Q: The target is a single-strand binding protein family protein from Eubacteriaceae: MFNVTGYAKVYDLDRNEKFIKCNLSTAKKNKHGEYEYMHWRGRIVGSAVDKMKEINEGDLIKIENAIAENYYVKEKQRAFTSIVIFDLEKHKKKS
The starting binder is a nanobody, numbered sequentially along its chain: QVQLVESGGGSVQAGGSLRLSCAASGKMYDVFAMGWFRQAPGKEREGVAALSRFGGSTYYADSVKGRFTVSLDNAKNTVYLQMNSLKPEDTALYYCAAAYEFNGYGVSESDVAYWGQGTQVTVSA

Computed backbone of the complex, before any changes:
């Protein structure tokens, strides 16, 4: 399992009682000082679901405990990667 | 579930222009790219243009570069295809597609998660 931590904005929130699916947007600075954005499939599970009640589209979260999961779907003959989040906090960009 | 609804097809004389629209609704979690395919009678369906939902690269088939422009209105989840300088060989059934992946060289049909029903474009000489 690859452990994942860091900051991401959340989009395309699809909520149910047990888990939340979303798009995670992460950024890095390139050699020219410009931000580049990457997107990941996200799945928020367990007690992290309750913490998402105060999180809206485009909000920044700090991922405290997550793994990268790679799974194969035979019908699509394709592997998918998701970031499965077990713990997070809402983050405000003041510090 | 994502539903795709195309509009804007029709008939036009060669040299004319058309703008296709495709509105997406539903849960967009699995959709990383949107774009357009087309199928002329007796031919295989081919990719026309695509872009990432999140900015970055676009793809155009060589046959449409410089004439067609793909764009996305994020607020409406609507992808557009502006088709200028139309030629009779552009005549086809045009399909909106929403895909799992965008690799910078287009969208393979195997990456398409959802298809529209298609809209006809007919270009007369």
């Amino acid at each position: 399992m690859f452990n994942v931590t860091g900051y991401a904005k959340v989009y395309d929130l699809d909520r149910n009682e047990k888990f939340i699916k979303c798009n995670l947007s992460t950024a890095k600075k390139n050699k020219h000082g410009e931000y580049e954005y990457m997107h990941w499939r996200g799945r928020i599970v367990g007690s992290a679901v309750d913490k998402m009640k105060e999180i809206n589209e485009g909000d920044l979260i700090k991922i405290e405990n997550a793994i990268a999961e790679n799974y194969y779907v035979k019908e699509k003959q394709r592997a998918f990667t998701s970031i499965v989040i077990f713990d997070l906090e809402k983050h405000k960009k003041k510090s | 579930q994502v539903q795709l609804v195309e509009s804007g097809g029709g008939s036009v004389q060669a040299g004319g222009s058309l703008r296709l629209s495709c509105a997406a609704s539903g849960k967009m979690y699995d959709v990383f790219a949107m774009g357009w395919f087309r199928q002329a009678p007796g031919k295989e369906r081919e990719g026309v243009a695509a872009l990432s939902r999140f900015g970055g690269s676009t793809y155009y088939a060589d046959s449409v570069k410089g004439r067609f422009t793909v764009s996305l209105d994020n607020a409406k989840n609507t992808v557009y295809l502006q088709m200028n300088s139309l030629k009779p060989e552009d005549t086809a059934l045009y399909y909106c597609a929403a895909a799992y992946e965008f690799n910078g060289y287009g969208v393979s049909e195997s990456d398409v998660a959802y298809w529209g029903q298609g809209t006809q474009v007919t270009v007369s000489a």
Where do they meet?

A: Mostly on the target's strands. The binder's CDR1 lies against Lys21, Cys22, His39, Trp40 and Arg41, its CDR2 reaches Asp12, Asn23 and His39, and its CDR3 meets Arg41, Lys76, Arg78 and Phe80. All structures and binding effects here are computed and would need checking by experiment.

Q: What does F54L do in the binder's CDR2?

A: Predicted affinity is about the same. Leucine keeps phenylalanine's contacts with the target's Asn23 and His39 and adds Tyr11, so a ring seems dispensable here. The start remains the incumbent, the best design so far.

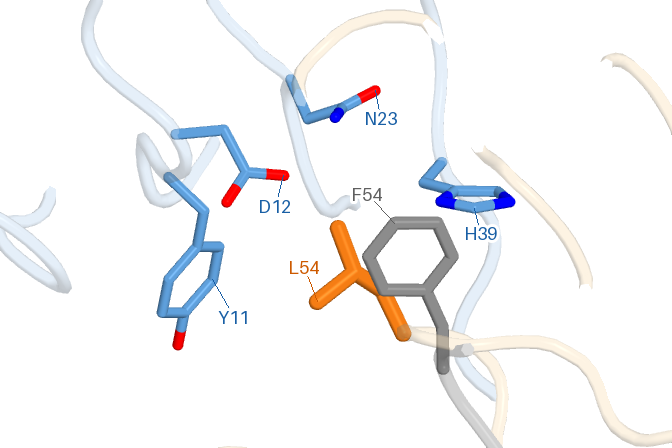
F54L beside target Tyr11, Asp12, Asn23 and His39, with the old side chain gray, the new one orange and the target's residues blue. In every panel, a dashed line is a polar contact in that particular model; the description keeps to bonds found in a majority of the models.

Q: And D30N, in CDR1?

A: No real change in affinity is expected, and the incumbent stays. Asp30's salt bridge to the target's Arg41 becomes a neutral hydrogen bond, while the backbone bond persists. The charge appears to add little.

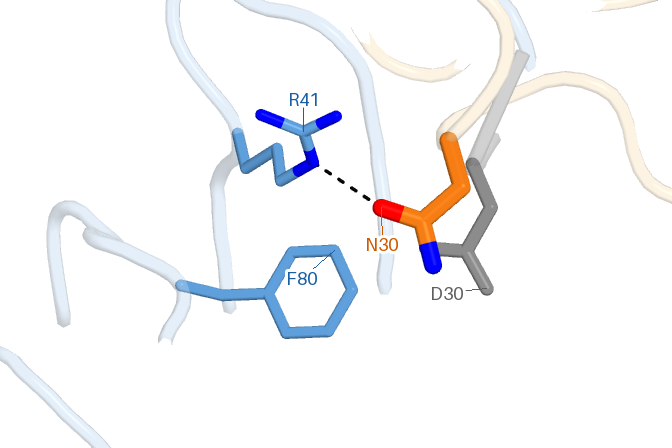
D30N with target Arg41 and Phe80.

Q: What about R53S in CDR2, with S110Q and D111N in CDR3?

A: The modelled interface deteriorates sharply, and the variant is dropped. In the incumbent, Arg53 pairs with the target's Asp12 and Asp111 with its Arg78, which Ser110 only grazes. The variant cannot be placed reliably on the target, so its contacts are unknown and no single mutation can be blamed.

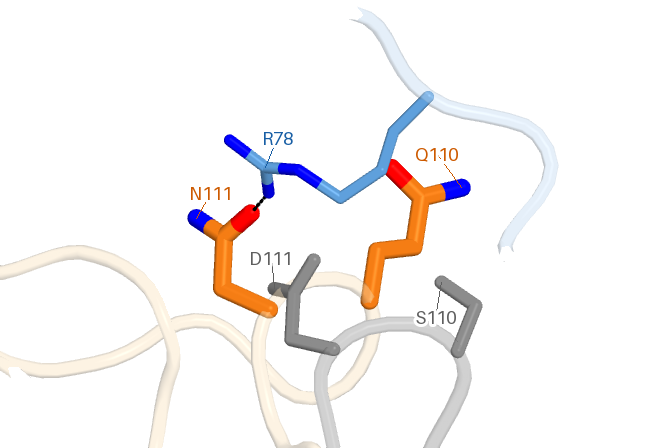
D111N and S110Q with target Arg78.

Q: How do D30G, F32R and F54Y fare together?

A: This variant is predicted to bind more tightly and becomes the incumbent. Gly30 gives up the salt bridge but hydrogen-bonds through its backbone to the target's Asn23 and Arg41. Where Phe32 covered the target's His39, Trp40 and Arg41, arginine only touches His39 and bonds to its backbone. Tyr54 rests on the target's Tyr11 and His39 and hydrogen-bonds to Asp12.

The binder's Met28 also gains a backbone bond to the target's Asn23, and Lys27 a salt bridge to Glu57, while Tyr100 loses its backbone bond to Arg41. The mutations share the credit.

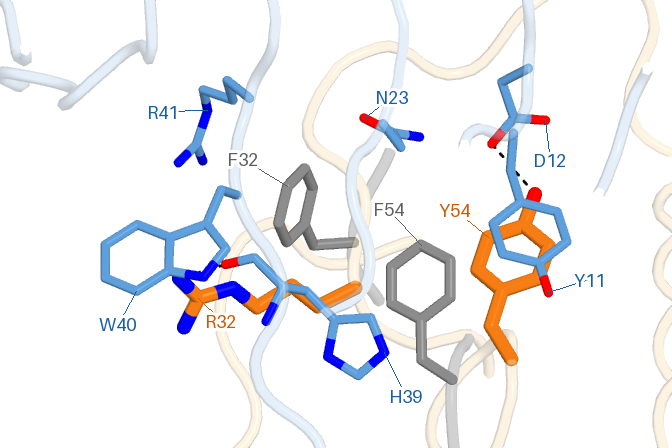
F54Y and F32R with target Tyr11, Asp12, Asn23, His39, Trp40 and Arg41.

Q: What happens with R32F, which restores the original residue?

A: The modelled interface improves, giving a new incumbent that retains Gly30 and Tyr54. Arginine reached only the target's His39, whereas phenylalanine spreads across Asn23, His39, Trp40 and Arg41. A flat, uncharged ring probably covers this strand surface better, and the previous gain seems to have come despite Arg32.

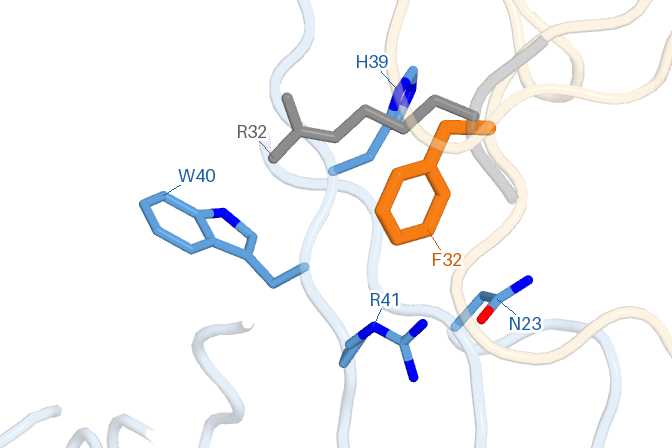
R32F with target Asn23, His39, Trp40 and Arg41.

Q: Does S52V, in CDR2, change anything?

A: Expected affinity hardly moves, so the incumbent stands. Serine and valine both just brush the target's His39, which may leave the extra hydrophobic bulk little to do. The binder's Met28 loses a backbone bond to the target's Asp12 at no evident cost.

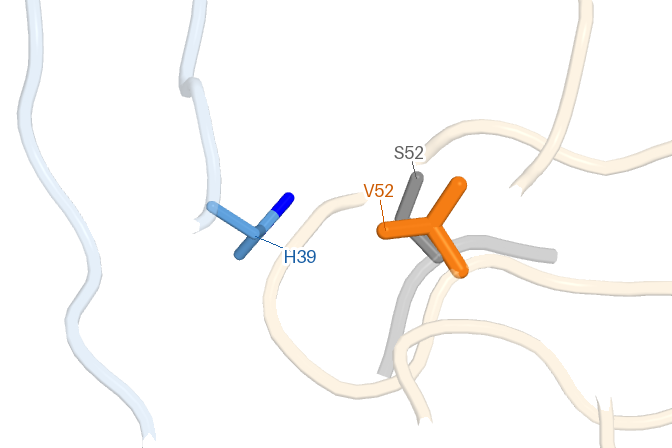
S52V with target His39.

Q: And Y29P, F32L and S52G combined?

A: They are expected to reduce affinity greatly and are not kept. Pro29 retains tyrosine's contacts with the target's Lys21 and Cys22 but loses Arg41. Leu32 touches the same residues as phenylalanine, Gly52 still skims the target's His39, and new backbone bonds appear elsewhere. These contacts do not explain so large a drop. Proline may distort CDR1, but its effect is not isolated.

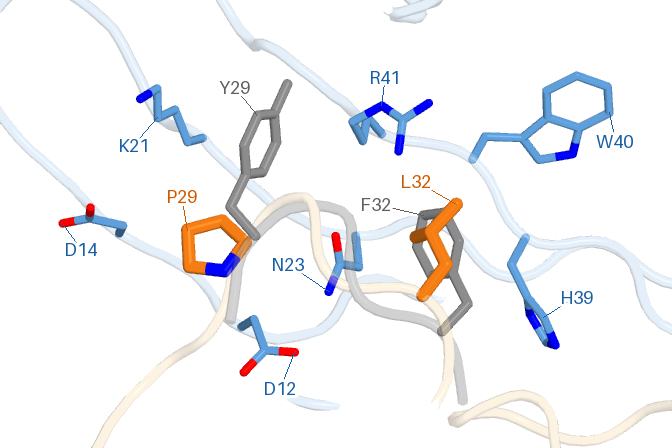
Y29P and F32L with target Lys21, Asn23, His39, Trp40 and Arg41.

Q: What does Y100R do in CDR3?

A: The variant is predicted to bind more weakly, so tyrosine stays. Tyr100 hydrogen-bonds to the target's Lys76 and lies against Arg78 and Phe80. Arginine keeps only the Phe80 contact and brings a positive charge close to Lys76, so repulsion and lost packing are likely causes.

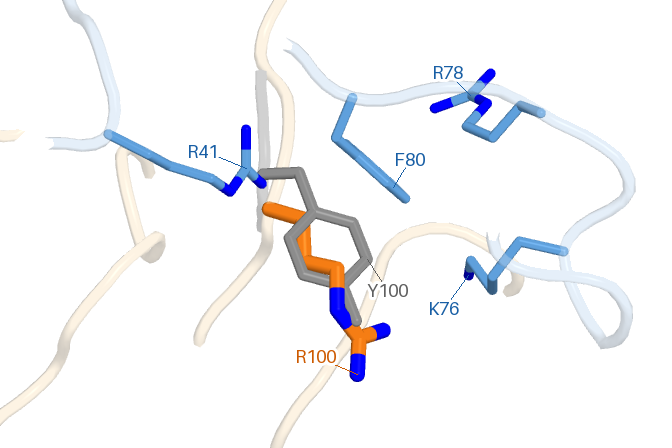
Y100R with target Arg41, Lys76, Arg78 and Phe80.

Q: What about G55S, in CDR2?

A: The modelled interface deteriorates, and glycine is retained. Gly55 lightly touches the target's Tyr37 and His39, while serine makes no lasting contact. The binder's Lys27 also shifts from the target's Asp12 and Glu57 to Leu13. The loop may need a backbone shape that glycine adopts more easily.

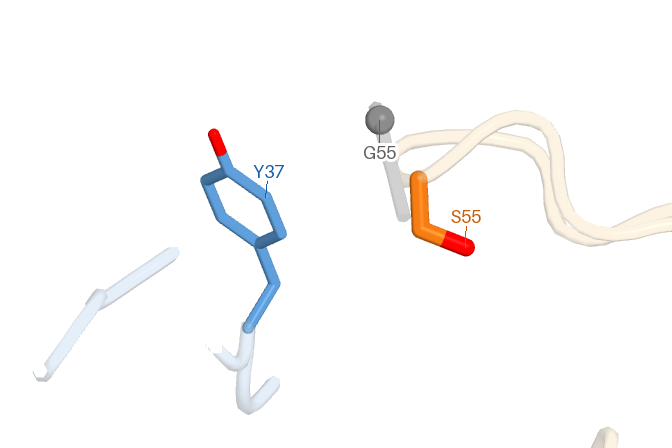
G55S with target Tyr37.

Q: How does F32V compare with the incumbent?

A: It is expected to reduce affinity and is set aside. Of the target residues under the ring, valine reaches only His39, probably because it is too short. A new hydrogen bond from the binder's Tyr29 to the target's Ser82 does not compensate.

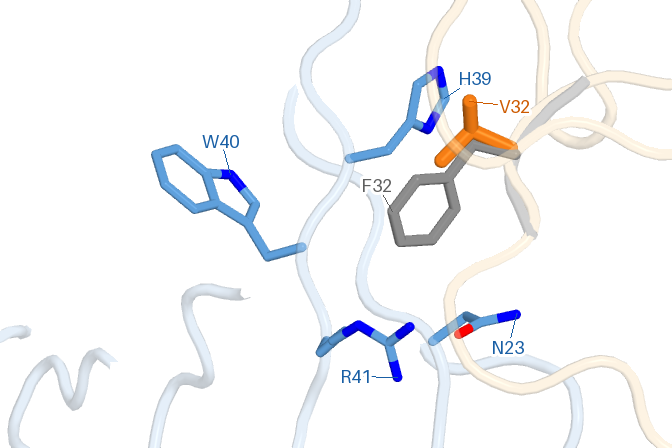
F32V with target Asn23, His39, Trp40 and Arg41.

Q: And F32Y, Y54W and Y100W together?

A: Much weaker binding is predicted, and the incumbent holds. Tyr32 trades packing on the target's Arg41 for hydrogen bonds to the backbone of Trp40 and Arg41. Trp54 and Trp100 keep their packing partners but lose the tyrosines' hydrogen bonds, to the target's Asp12 and Asn23 and to its Lys76, respectively. Lost hydroxyls or added bulk could be responsible, but the effects cannot be separated.

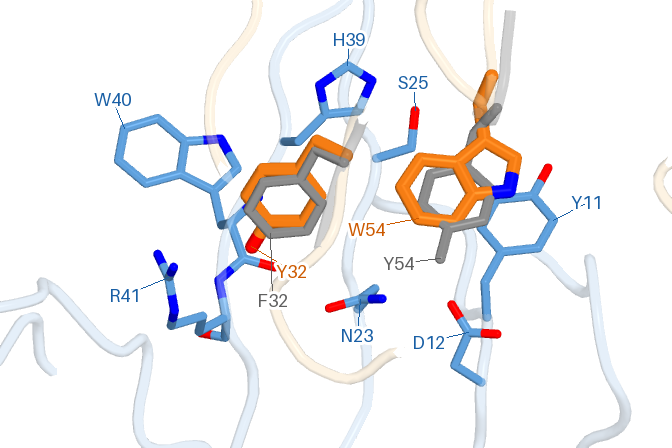
Y54W and F32Y with target Tyr11, Asp12, Asn23, His39, Trp40 and Arg41.

Q: What comes of D111P, in CDR3?

A: It is expected to enhance affinity, and this variant takes over as incumbent. Aspartate's salt bridge to the target's Arg78 is gone, and proline scarcely meets that residue. The binder's Lys27 switches its salt bridge from the target's Glu57 to Asp14. The contacts offer no clear reason for the gain, though proline might steady CDR3 in a useful shape.

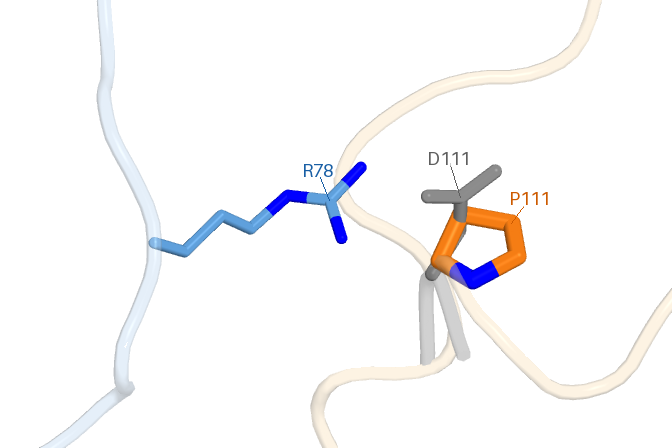
D111P with target Arg78.

Q: What about F32W?

A: The modelled interface deteriorates, so phenylalanine stays. Tryptophan still covers the target's Asn23, His39 and Trp40 but loses Arg41. The larger ring may be unable to sit the same way.

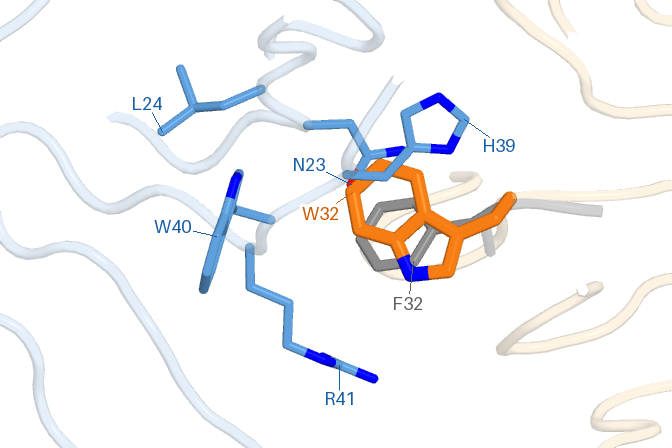
F32W with target Asn23, Leu24, His39, Trp40 and Arg41.

Q: And F32E?

A: A large reduction in affinity is expected, and the mutation is discarded. Glutamate keeps only the contact with the target's His39 and forms no salt bridge with nearby Arg41. It probably both loses the ring's packing and leaves an unpaired charge in the interface.

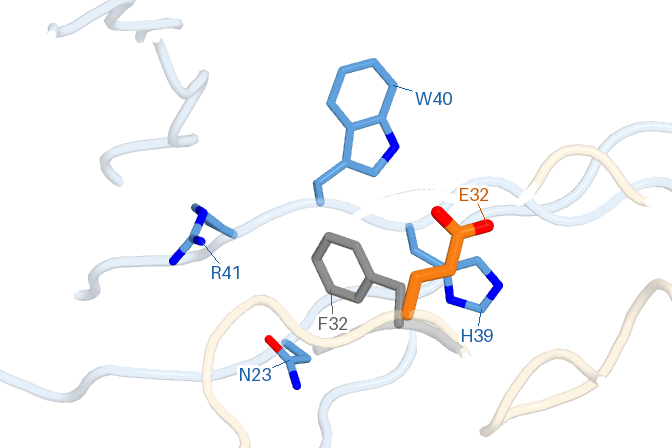
F32E with target Asn23, His39, Trp40 and Arg41.

Q: How does F32L do alone?

A: This variant is predicted to bind more weakly, leaving the incumbent in place. Leucine touches the target's Asn23 and His39 but loses Trp40 and Arg41. New backbone bonds from the binder's Val31, Gly55 and Tyr100 do not offset this, suggesting that shape matters as well as hydrophobicity.

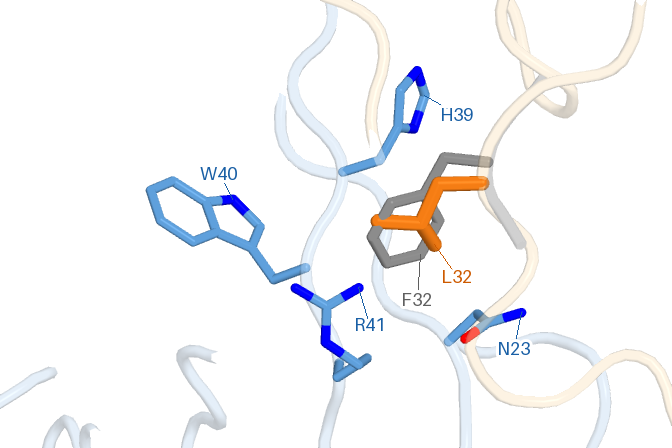
F32L with target Asn23, His39, Trp40 and Arg41.

Q: What does F32A do?

A: Predicted affinity falls, and the incumbent is unchanged. Alanine's methyl group reaches only the target's His39, presumably leaving the rest of the patch uncovered.

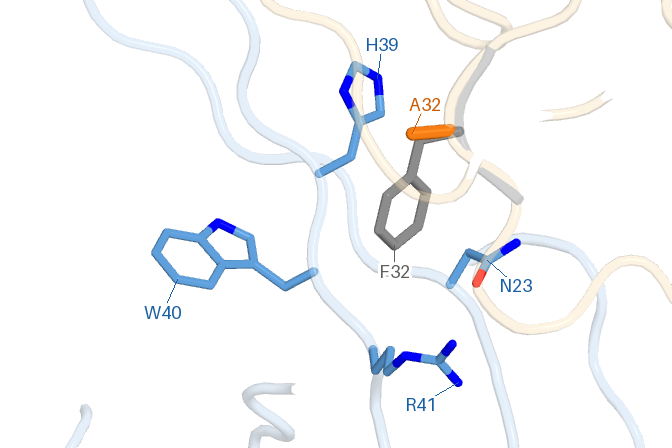
F32A with target Asn23, His39, Trp40 and Arg41.

Q: And Y54R, in CDR2?

A: The modelled interface is about as good as before, so tyrosine remains. Arginine also rests on the target's Tyr11 and replaces the hydrogen bond to Asp12 with a salt bridge. Either way of engaging the aspartate seems to serve.

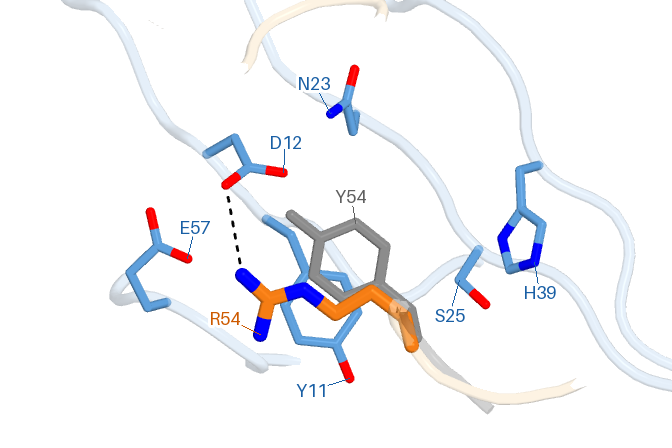
Y54R with target Tyr11, Asp12, Asn23, Ser25, His39 and Glu57.

Q: Which design is best overall?

A: The one carrying D30G, F54Y and D111P. It is predicted to bind far more tightly than the start, although confidence in its modelled interface is only moderate.

Its sequence is: QVQLVESGGGSVQAGGSLRLSCAASGKMYGVFAMGWFRQAPGKEREGVAALSRYGGSTYYADSVKGRFTVSLDNAKNTVYLQMNSLKPEDTALYYCAAAYEFNGYGVSESPVAYWGQGTQVTVSA

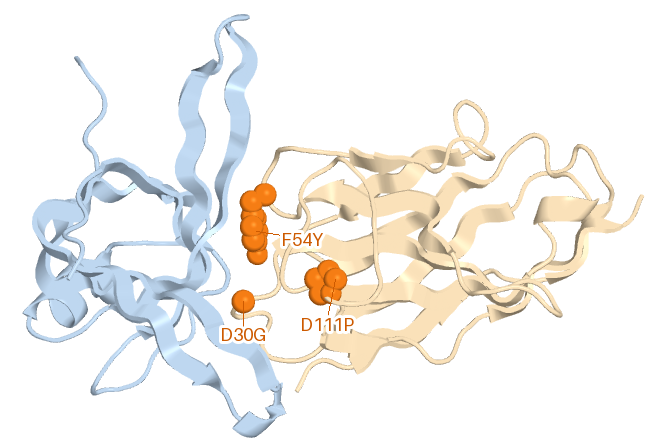
The final complex, with the target pale blue, the binder pale orange and the side chains that differ from the start as orange spheres.

Q: What does this target want from a binder?

A: Most clearly, the predictions favor phenylalanine at binder position 32, across the target's Asn23, His39, Trp40 and Arg41. Smaller, larger and charged replacements all fare worse, especially glutamate. They also favor tyrosine over a positive charge at 100, facing the target's Lys76, Arg78 and Phe80, along with glycine at 55 and proline at 111.

Position 54 is more tolerant, with tyrosine and arginine equally suited to the target's Tyr11 and Asp12. Gly30 and Met28 bond to the target's Asn23 through their backbones, though glycine's benefit is never separated from that of Tyr54. Tyr29 covers the target's Lys21, Cys22 and Arg41, while Lys27, Arg53 and Glu101 pair with its Asp14, Asp12 and Arg78, but none of these is tested alone.

Avoid judging a design by its salt bridges: the predictions give up those at binder positions 30 and 111 without penalty, yet consistently favor keeping the phenylalanine ring against the target's strands.